Student: The target is nucleoside diphosphate kinase, with this sequence: MEQTFAMVKPGAVQRELIGEIITRFEKKGIKLVGLKLMQMSEELAKQHYAEHTEKPFFDELVKGITAGPVVAMVLEGENVINIVRTMAGATRPSDALPGTIRGDYVLDTGKNVIHTSDSKESAIREINLFFKKEEIINYSLATETWIYVLPKTE

The starting minibinder is: QHRIYNYRVEKGDYTVYLQFEMIKKNIAEVIAVIKDKNGKLSSKTLIAPFNPDDDESIDKVVAEALKDQ

Structure prediction before any mutation:
């Protein structure tokens, strides 16, 4: 089992795409283990984009992500970092396949609706940055045996 | 049951982001993502004793992750 971070960006919240995006993950069989509507502080936004601090576009990134509320998510399942990235689709709209989130809803790279973790390291950092321990819920889906062929080890 | 636990620990100039995945009773696979004072990320994977109710197991993992820093 693996966890990843995803975030519905302020523009996608204003476009009323929250439910659409969550539905895609649930219909895939991905388990939702953390979810909150939140306003990012400027401090949190700077921490999220810390690798871009020296870039000329850094202030624009921080302004964009603090422009309104976001929906932060922790998603769990087998290979979900790569699966969720694939479901998000390519960042460039001309490369984003139909059926992906960006392929279906994005025309401009600057309005790419969703953030997803690009590696295991980034996922672990972003989960811990956005969520407290108690905000991540450890539970079993009743449908798990219909989604996976699960080995049982004790 | 699979259980996954996430922790953030600050120690000296380092921030350590931890993910524990239980593989046996009281044993976890741990991924430690280390951020240094310059914001540079590195990571280590290890197998360690882990009790989510005992902060000492977390402190020992942090110490091991930072051993070569």
């Amino acid at each position: 089992m693996e966890q990843t971070f995803a975030m519905v960006k302020p523009g996608a919240v204003q476009r009323e795409l929250i439910g659409e995006i969550i539905t895609r993950f649930e219909k895939k069989g991905i388990k939702l283990v953390g979810l909150k509507l939140m306003q990012m502080s400027e401090e949190l936004a700077k921490q999220h984009y810390a690798e871009h601090t020296e870039k000329p576009f850094f202030d624009e990134l921080v302004k964009g992500i603090t422009a309104g509320p976001v929906v932060a998510m922790v998603l769990e399942g087998e290979n979900v970092i790569n699966i969720v990235r694939t479901m998000a689709g390519a960042t460039r709209p001309s490369d984003a396949l139909p059926g992906t989130i960006r392929g279906d809803y994005v025309l401009d790279t600057g309005k790419n609706v969703i953030h997803t973790s690009d590696s295991k390291e980034s996922a672990i950092r972003e989960i811990n940055l956005f969520f407290k321990k108690e905000e991540i819920i450890n539970y079993s889906l009743a449908t798990e045996t219909w989604i996976y062929v699960l080995p049982k080890t004790e | 049951q699979h259980r996954i636990y996430n922790y953030r620990v600050e120690k000296g100039d380092y921030t350590v982001y931890l993910q524990f995945e239980m593989i046996k009773k009281n044993i976890a696979e741990v991924i430690a993502v280390i951020k240094d004072k310059n914001g540079k990320l590195s990571s280590k994977t290890l197998i360690a004793p882990f009790n989510p109710d005992d902060d000492e197991s977390i402190d020992k993992v942090v110490a091991e992750a930072l051993k070569d820093q």

All structures and binding effects discussed here are predictions, not measurements.

How is the thermodynamic favourability of binding affected by changing the binder's Asn6 to Phe?

Tutor: It is predicted to go down, so Asn6 stays. From the binder's first strand, Asn6 hydrogen bonds to target Gln3 and rests against target Ile127 and Ile136. With Phe, the binder cannot be placed reliably. The ring cannot make that hydrogen bond, which may explain the decline.

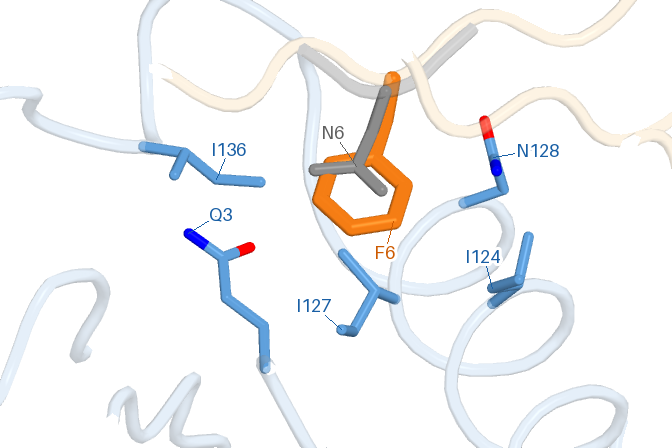
Asn6 to Phe, with the old side chain gray, the new one orange, and target Gln3, Ile124, Ile127, Asn128 and Ile136 blue. Throughout, dashed lines are the polar contacts of just the one model drawn; some don't hold up in repeat predictions, and the text doesn't count them.

Student: Is Ile31 to Thr an upgrade over the working design?

Tutor: No, it's predicted to be a sideways move, and it isn't adopted. Ile31, on the third strand, touches target Lys120 and Ile124. The smaller Thr reaches only Ile124, suggesting that the lysine contact is dispensable.

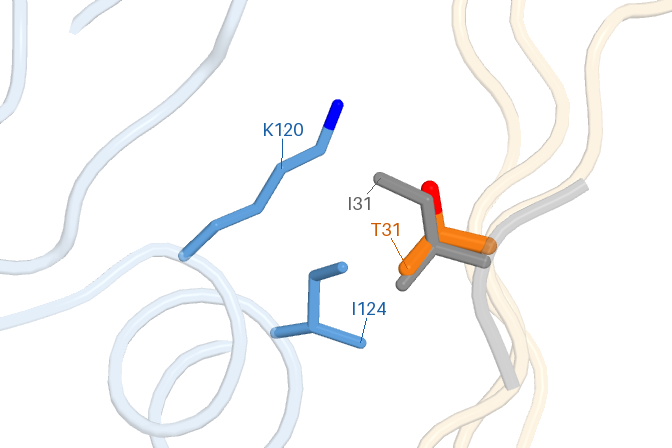
Ile31 to Thr, beside target Lys120 and Ile124.

Student: Is this binder improved by Tyr17 to Arg?

Tutor: It appears not; predicted binding worsens sharply, and Tyr17 stays. Its ring, on the second strand, lies against target Arg125 and Asn128, whereas the mutant has no dependable binding position. Losing the flat ring and bringing a positive charge near the target's arginine could both hurt.

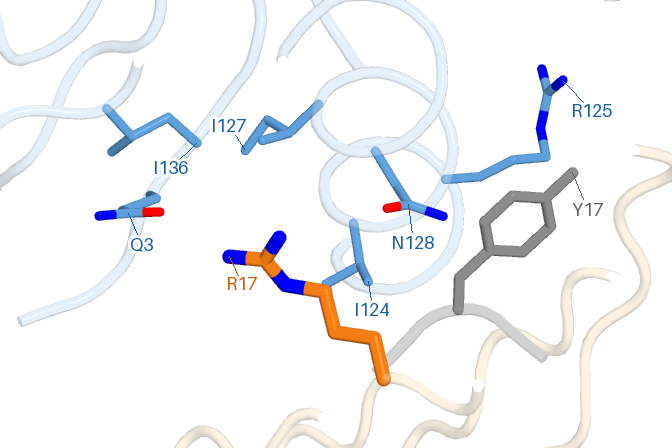
Tyr17 to Arg, with target residues including Ile124, Arg125 and Asn128.

Student: Do Gln1 to His and Tyr17 to Gln together improve complementarity at the interface?

Tutor: No, modelled binding worsens, and neither is kept. Gln1, in the binder's opening loop, only grazes target Ser140, and the mutant's placement is uncertain. Removing the ring from target Arg125 and Asn128 seems the likelier cause, but this round doesn't separate the mutations.

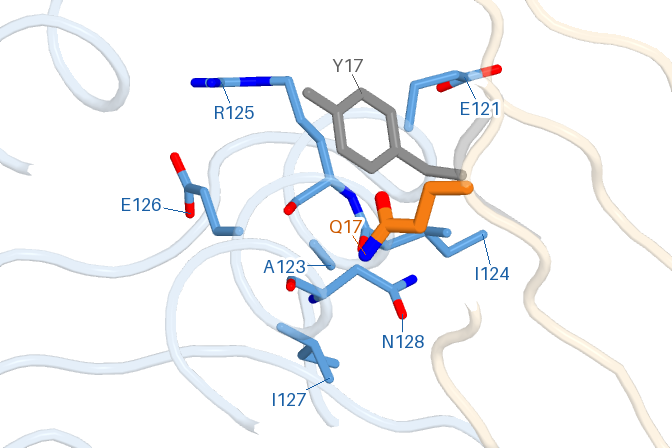
Tyr17 to Gln, with the variant laid onto the earlier design's pose near target Ile124, Arg125 and Asn128.

Student: Should I expect Tyr17 to Phe to boost binding?

Tutor: No, expect no real change, so the working design retains Tyr. Phe covers target Arg125 and Asn128 as Tyr does. Alongside the Arg and Gln results, that suggests the aromatic ring matters and its hydroxyl adds little.

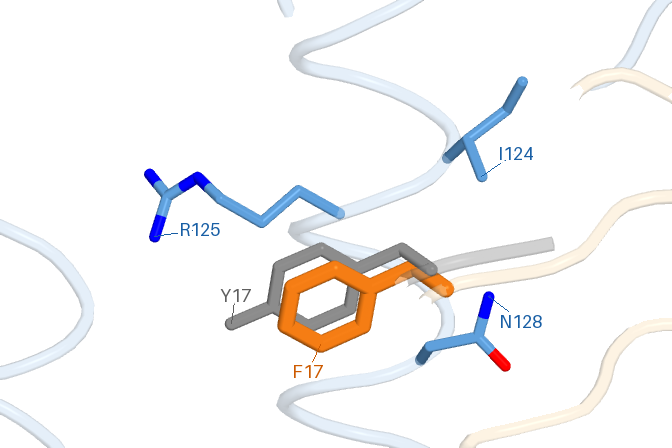
Tyr17 to Phe, beside target Ile124, Arg125 and Asn128.

Student: If Arg3 to Pro were adopted, would it be worth keeping?

Tutor: Yes, predicted binding improves, and Pro3 joins the working design. Both residues touch target Asn138 from the opening loop, so the contacts don't explain the gain. Proline restricts the backbone and might steady that loop.

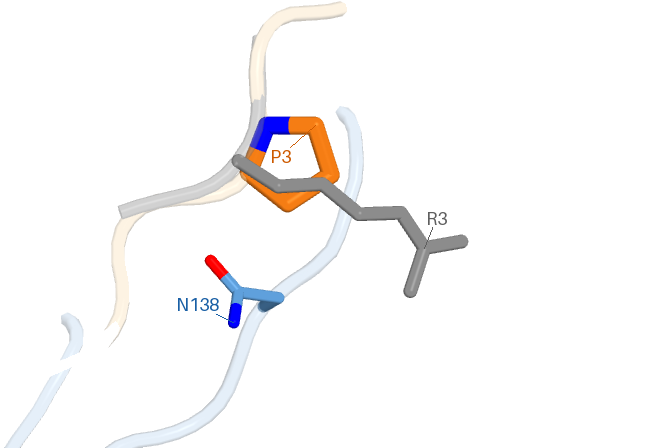
Arg3 to Pro, next to target Asn138.

Student: What does Tyr7 to Arg do to the favourability of binding?

Tutor: It goes up in the prediction, and Arg7 is carried forward. Either first-strand residue makes a backbone hydrogen bond to target Asn128 and leans on target Lys133, although Arg puts two positive charges close together.

Elsewhere, binder Ile4 trades target Glu76 for Glu2, and binder Leu18 gains a backbone hydrogen bond to target Asn128. Binder Pro3 eases away from target Asn138, and binder Glu21 loses its hydrogen bond to the backbone of target Met1. The benefit may lie in this wider adjustment.

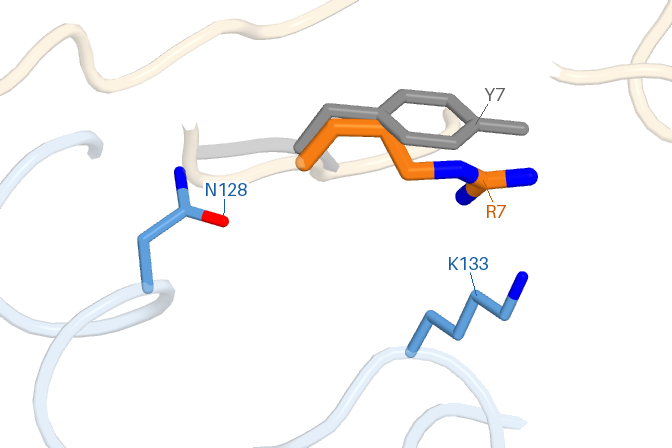
Tyr7 to Arg, beside target Asn128 and Lys133.

Student: Is Pro3 to Tyr an upgrade for binding?

Tutor: Yes, it's a predicted upgrade, and Tyr3 is adopted. Pro3 by now only brushes target Asn138, while the larger Tyr settles against it. Binder Arg8 also picks up target Asn128. Either contact might contribute.

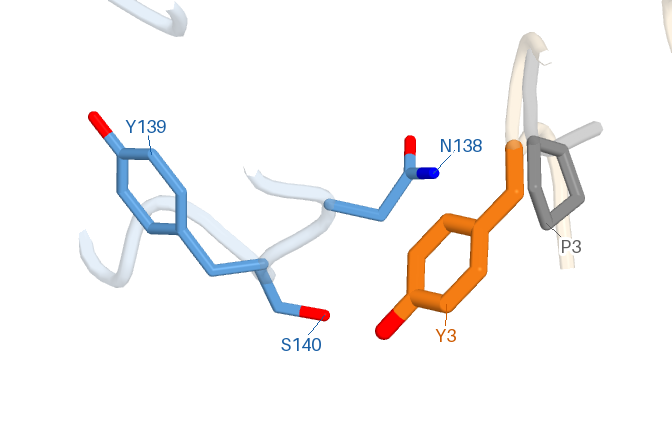
Pro3 to Tyr, with target Asn138, Tyr139 and Ser140.

Student: Is the binder improved by His2 to Leu?

Tutor: It appears not; computed binding worsens, so His2 remains. Neither residue holds a lasting contact with the target from this loop position. However, binder Ile4 loses a backbone hydrogen bond to target Asn138, so the effect may be indirect.

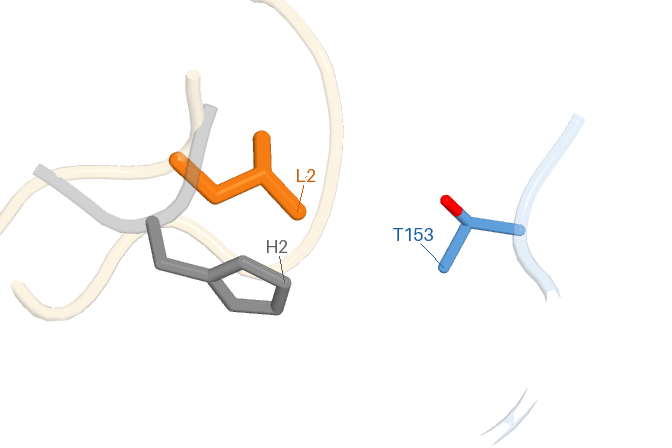
His2 to Leu, shown with target Thr153.

Student: Does Arg7 to Asp make the interface more complementary?

Tutor: No, predicted binding worsens, and Arg7 stays. Asp keeps the backbone hydrogen bond to target Asn128 and forms a salt bridge with target Lys133, which looks attractive. But binder Asp55 loses its own bridge to that lysine, and binder Arg8 leaves target Asn128. The new charge pair may merely displace an existing one, though that doesn't fully explain the decline.

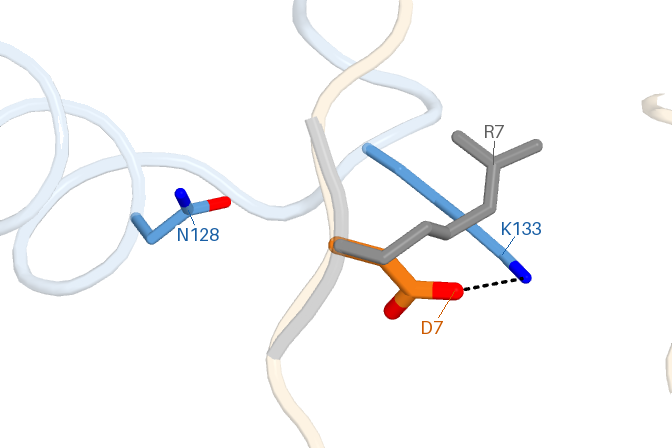
Arg7 to Asp, beside target Asn128 and Lys133.

Student: Should I expect a boost from Tyr3 to Glu?

Tutor: No, expect about the same binding, and Tyr3 is retained. Glu touches target Asn138 as Tyr does, so this contact doesn't seem to require a ring.

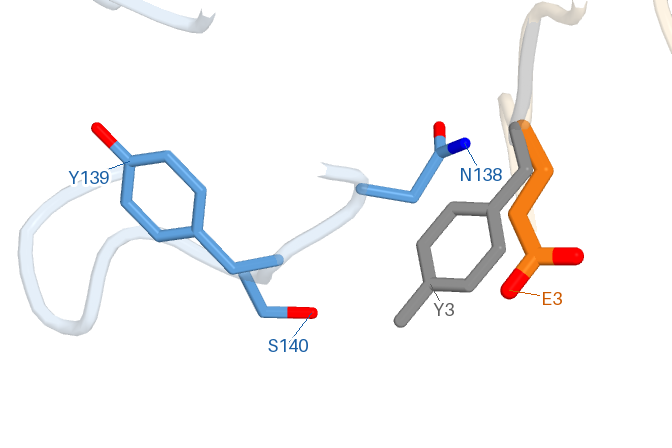
Tyr3 to Glu, with target Asn138, Tyr139 and Ser140.

Student: Would Tyr3 to Phe together with Arg8 to Lys be worth keeping?

Tutor: No, predicted binding declines steeply, and both are dropped. Tyr3 touches target Asn138, and first-strand Arg8 touches target Asn128, but neither replacement stays in contact. The binder shifts, and its Ile4 loses the backbone hydrogen bond to target Asn138. Both mutations look conservative, and neither can be blamed alone.

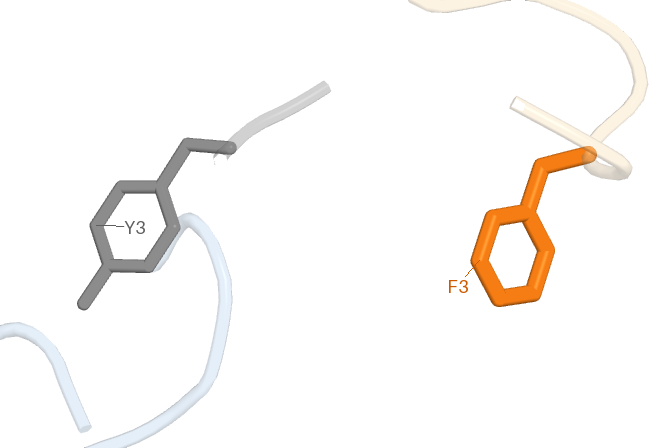
Tyr3 to Phe, with the old binder laid onto the new pose and no target residue close enough to draw.

Student: How does Asn6 to Leu affect the thermodynamic favourability of binding?

Tutor: It is predicted to fall a long way, so Asn6 stays. No trustworthy bound arrangement emerges. Leu is close to Asn in size and might seem suited to target Ile127 and Ile136, but like Phe it cannot hydrogen bond to target Gln3 through its side chain. That points to polarity mattering here, beyond size.

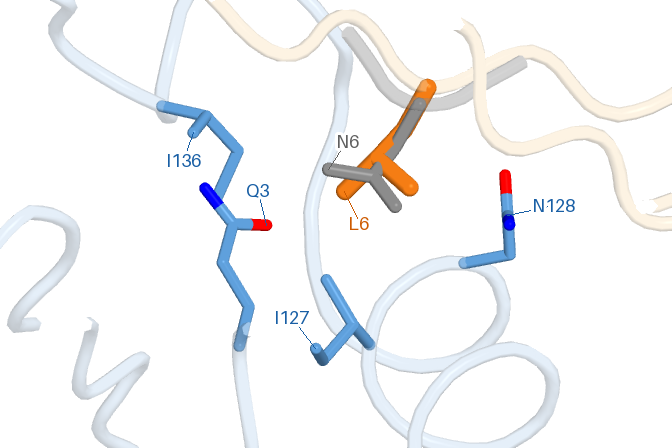
Asn6 to Leu, among target Gln3, Ile127, Asn128 and Ile136.

Student: Is Gln19 to Met an upgrade over the working design?

Tutor: No, it's a large predicted downgrade, and it is discarded. Both residues meet target Ile124 from the second strand, and binder Ile4 even gains a contact with target Glu76. The polar amide may matter, but the contacts don't show why.

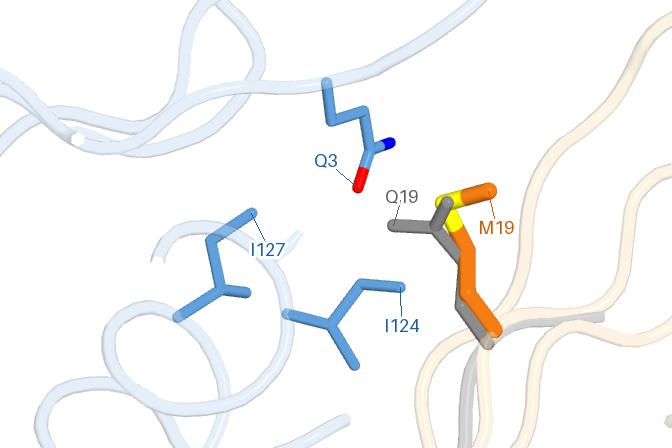
Gln19 to Met, near target Gln3, Ile124 and Ile127.

Student: Does Leu41 to Met improve this binder?

Tutor: It appears not; predicted binding hardly moves, so Leu41 stays. Either hydrophobic side chain lies against target Arg125 from the fourth strand. Binder Arg8 loses touch with target Asn128 at no apparent cost.

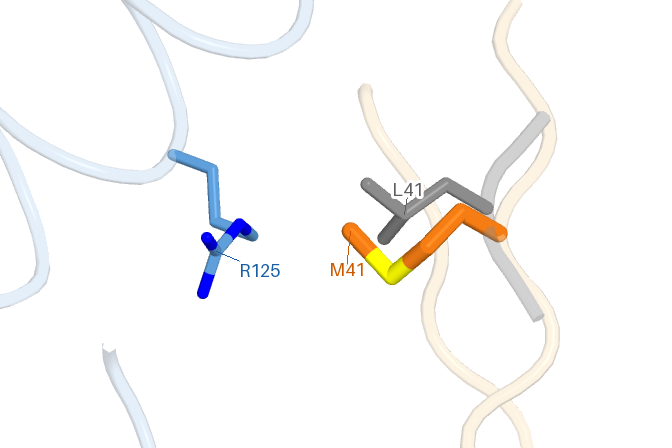
Leu41 to Met, next to target Arg125.

Student: Does Ala65 to Val improve complementarity with the target?

Tutor: No, modelled binding is essentially unchanged, and Ala65 remains. This position in the binder's helix has no persistent target contact with either residue. Binder Arg8 loses target Asn128, and binder Asp55 loses its salt bridge to target Lys133, suggesting that neither interaction is essential.

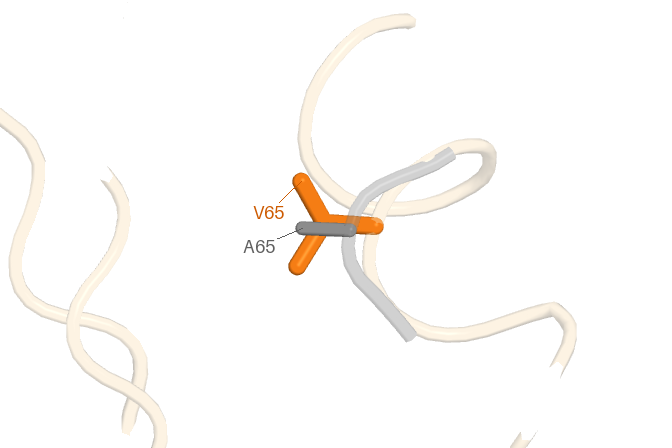
Ala65 to Val, with no target residue close enough to draw.

Student: Should I expect Leu18 to Ser plus Ile58 to Val to boost binding?

Tutor: Yes, a boost is predicted, and both enter the working design. On the second strand, Leu18 at this stage only skims target Ile124 and Asn128, whereas Ser18 makes a backbone hydrogen bond to that asparagine. In the binder's helix, neither Ile58 nor Val has a steady target partner. Smaller side chains might let the strand settle better, but the credit can't be divided.

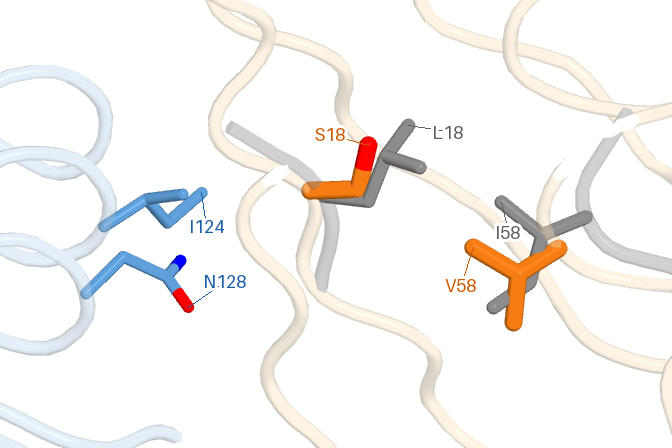
Leu18 to Ser and Ile58 to Val, with target Ile124 and Asn128.

Student: If Tyr3 to Pro were adopted now, would it be worth keeping?

Tutor: Not especially; computed binding barely changes, so Tyr3 stays. Pro makes only glancing contact with target Asn138, and binder Ile4 loses its backbone hydrogen bond there. Tyr's earlier advantage over Pro therefore seems to depend on the rest of the binder.

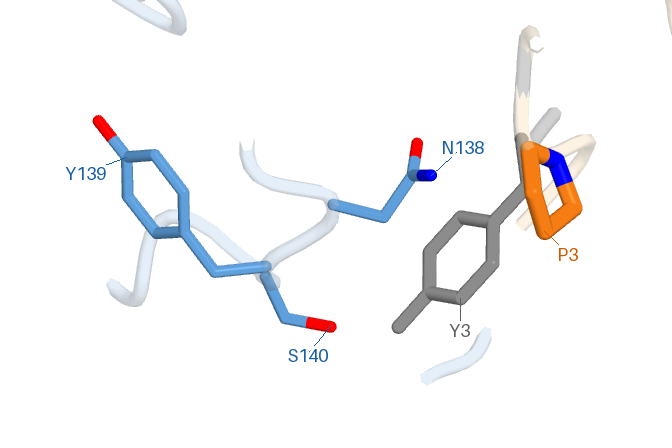
Tyr3 to Pro, with target Asn138, Tyr139 and Ser140.

Student: How is the favourability of binding affected by Arg8 to Ala together with Ile31 to Thr?

Tutor: It is predicted to go up, and both are kept. Ala8 still touches target Asn128 despite its small size, while Thr31 keeps target Ile124 and gives up target Lys120. Thr31 alone is neutral in an earlier round, which hints that trimming Arg8 helps, but the surrounding sequence differs and Ala8 is never tried alone.

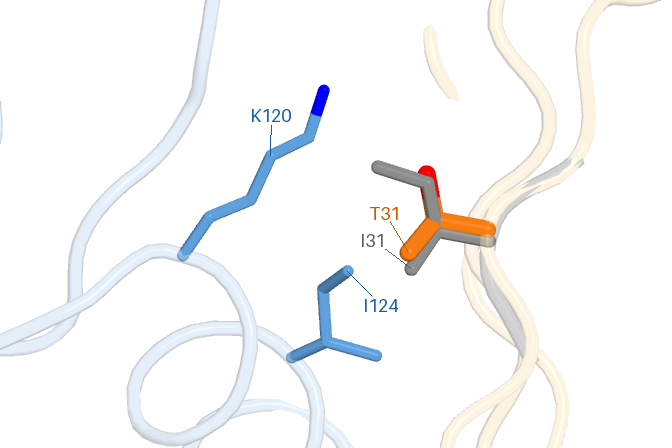
Ile31 to Thr, beside target Lys120 and Ile124.

Student: Which design comes out best overall?

Tutor: This working design, which is predicted to bind far better than the start, with a confidently modelled interface. It carries Arg3 to Tyr, Tyr7 to Arg, Arg8 to Ala, Leu18 to Ser, Ile31 to Thr and Ile58 to Val.

Its sequence is: QHYIYNRAVEKGDYTVYSQFEMIKKNIAEVTAVIKDKNGKLSSKTLIAPFNPDDDESVDKVVAEALKDQ

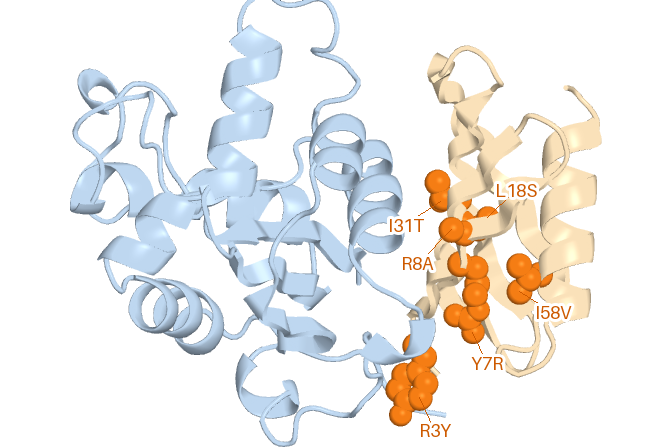
The whole final complex, with the target pale blue, the binder pale orange and side chains that differ from the start as orange spheres.

Student: So what does this target want from a binder?

Tutor: The predictions favour strands laid across the target's helical stretch from Glu121 to Asn128 and reaching its Gln3 and Asn138. The clearest binder preferences are Asn6, hydrogen bonding to target Gln3; an aromatic ring at position 17, over target Arg125 and Asn128; and Gln19, beside target Ile124. At binder position 7, Arg is favoured over Tyr or Asp, despite target Lys133 nearby.

Around these, binder Ile4 contacts the target's first residues, binder Val33 meets target Glu121 and Ile124, and binder Ser43 hydrogen bonds to that glutamate, though no round tests those three. Binder position 41 accepts Leu or Met, position 31 Ile or Thr, and position 3 Tyr, Glu or, depending on context, Pro. The binder's smaller Ala8, Ser18 and Val58 are supported only as parts of paired mutations.

In the binder, the predictions argue against hydrophobic replacements for the amides at positions 6 and 19, removing the ring at 17, Leu at 2, and combining Phe3 with Lys8. They also disfavour Asp at 7, even though it offers a salt bridge to target Lys133.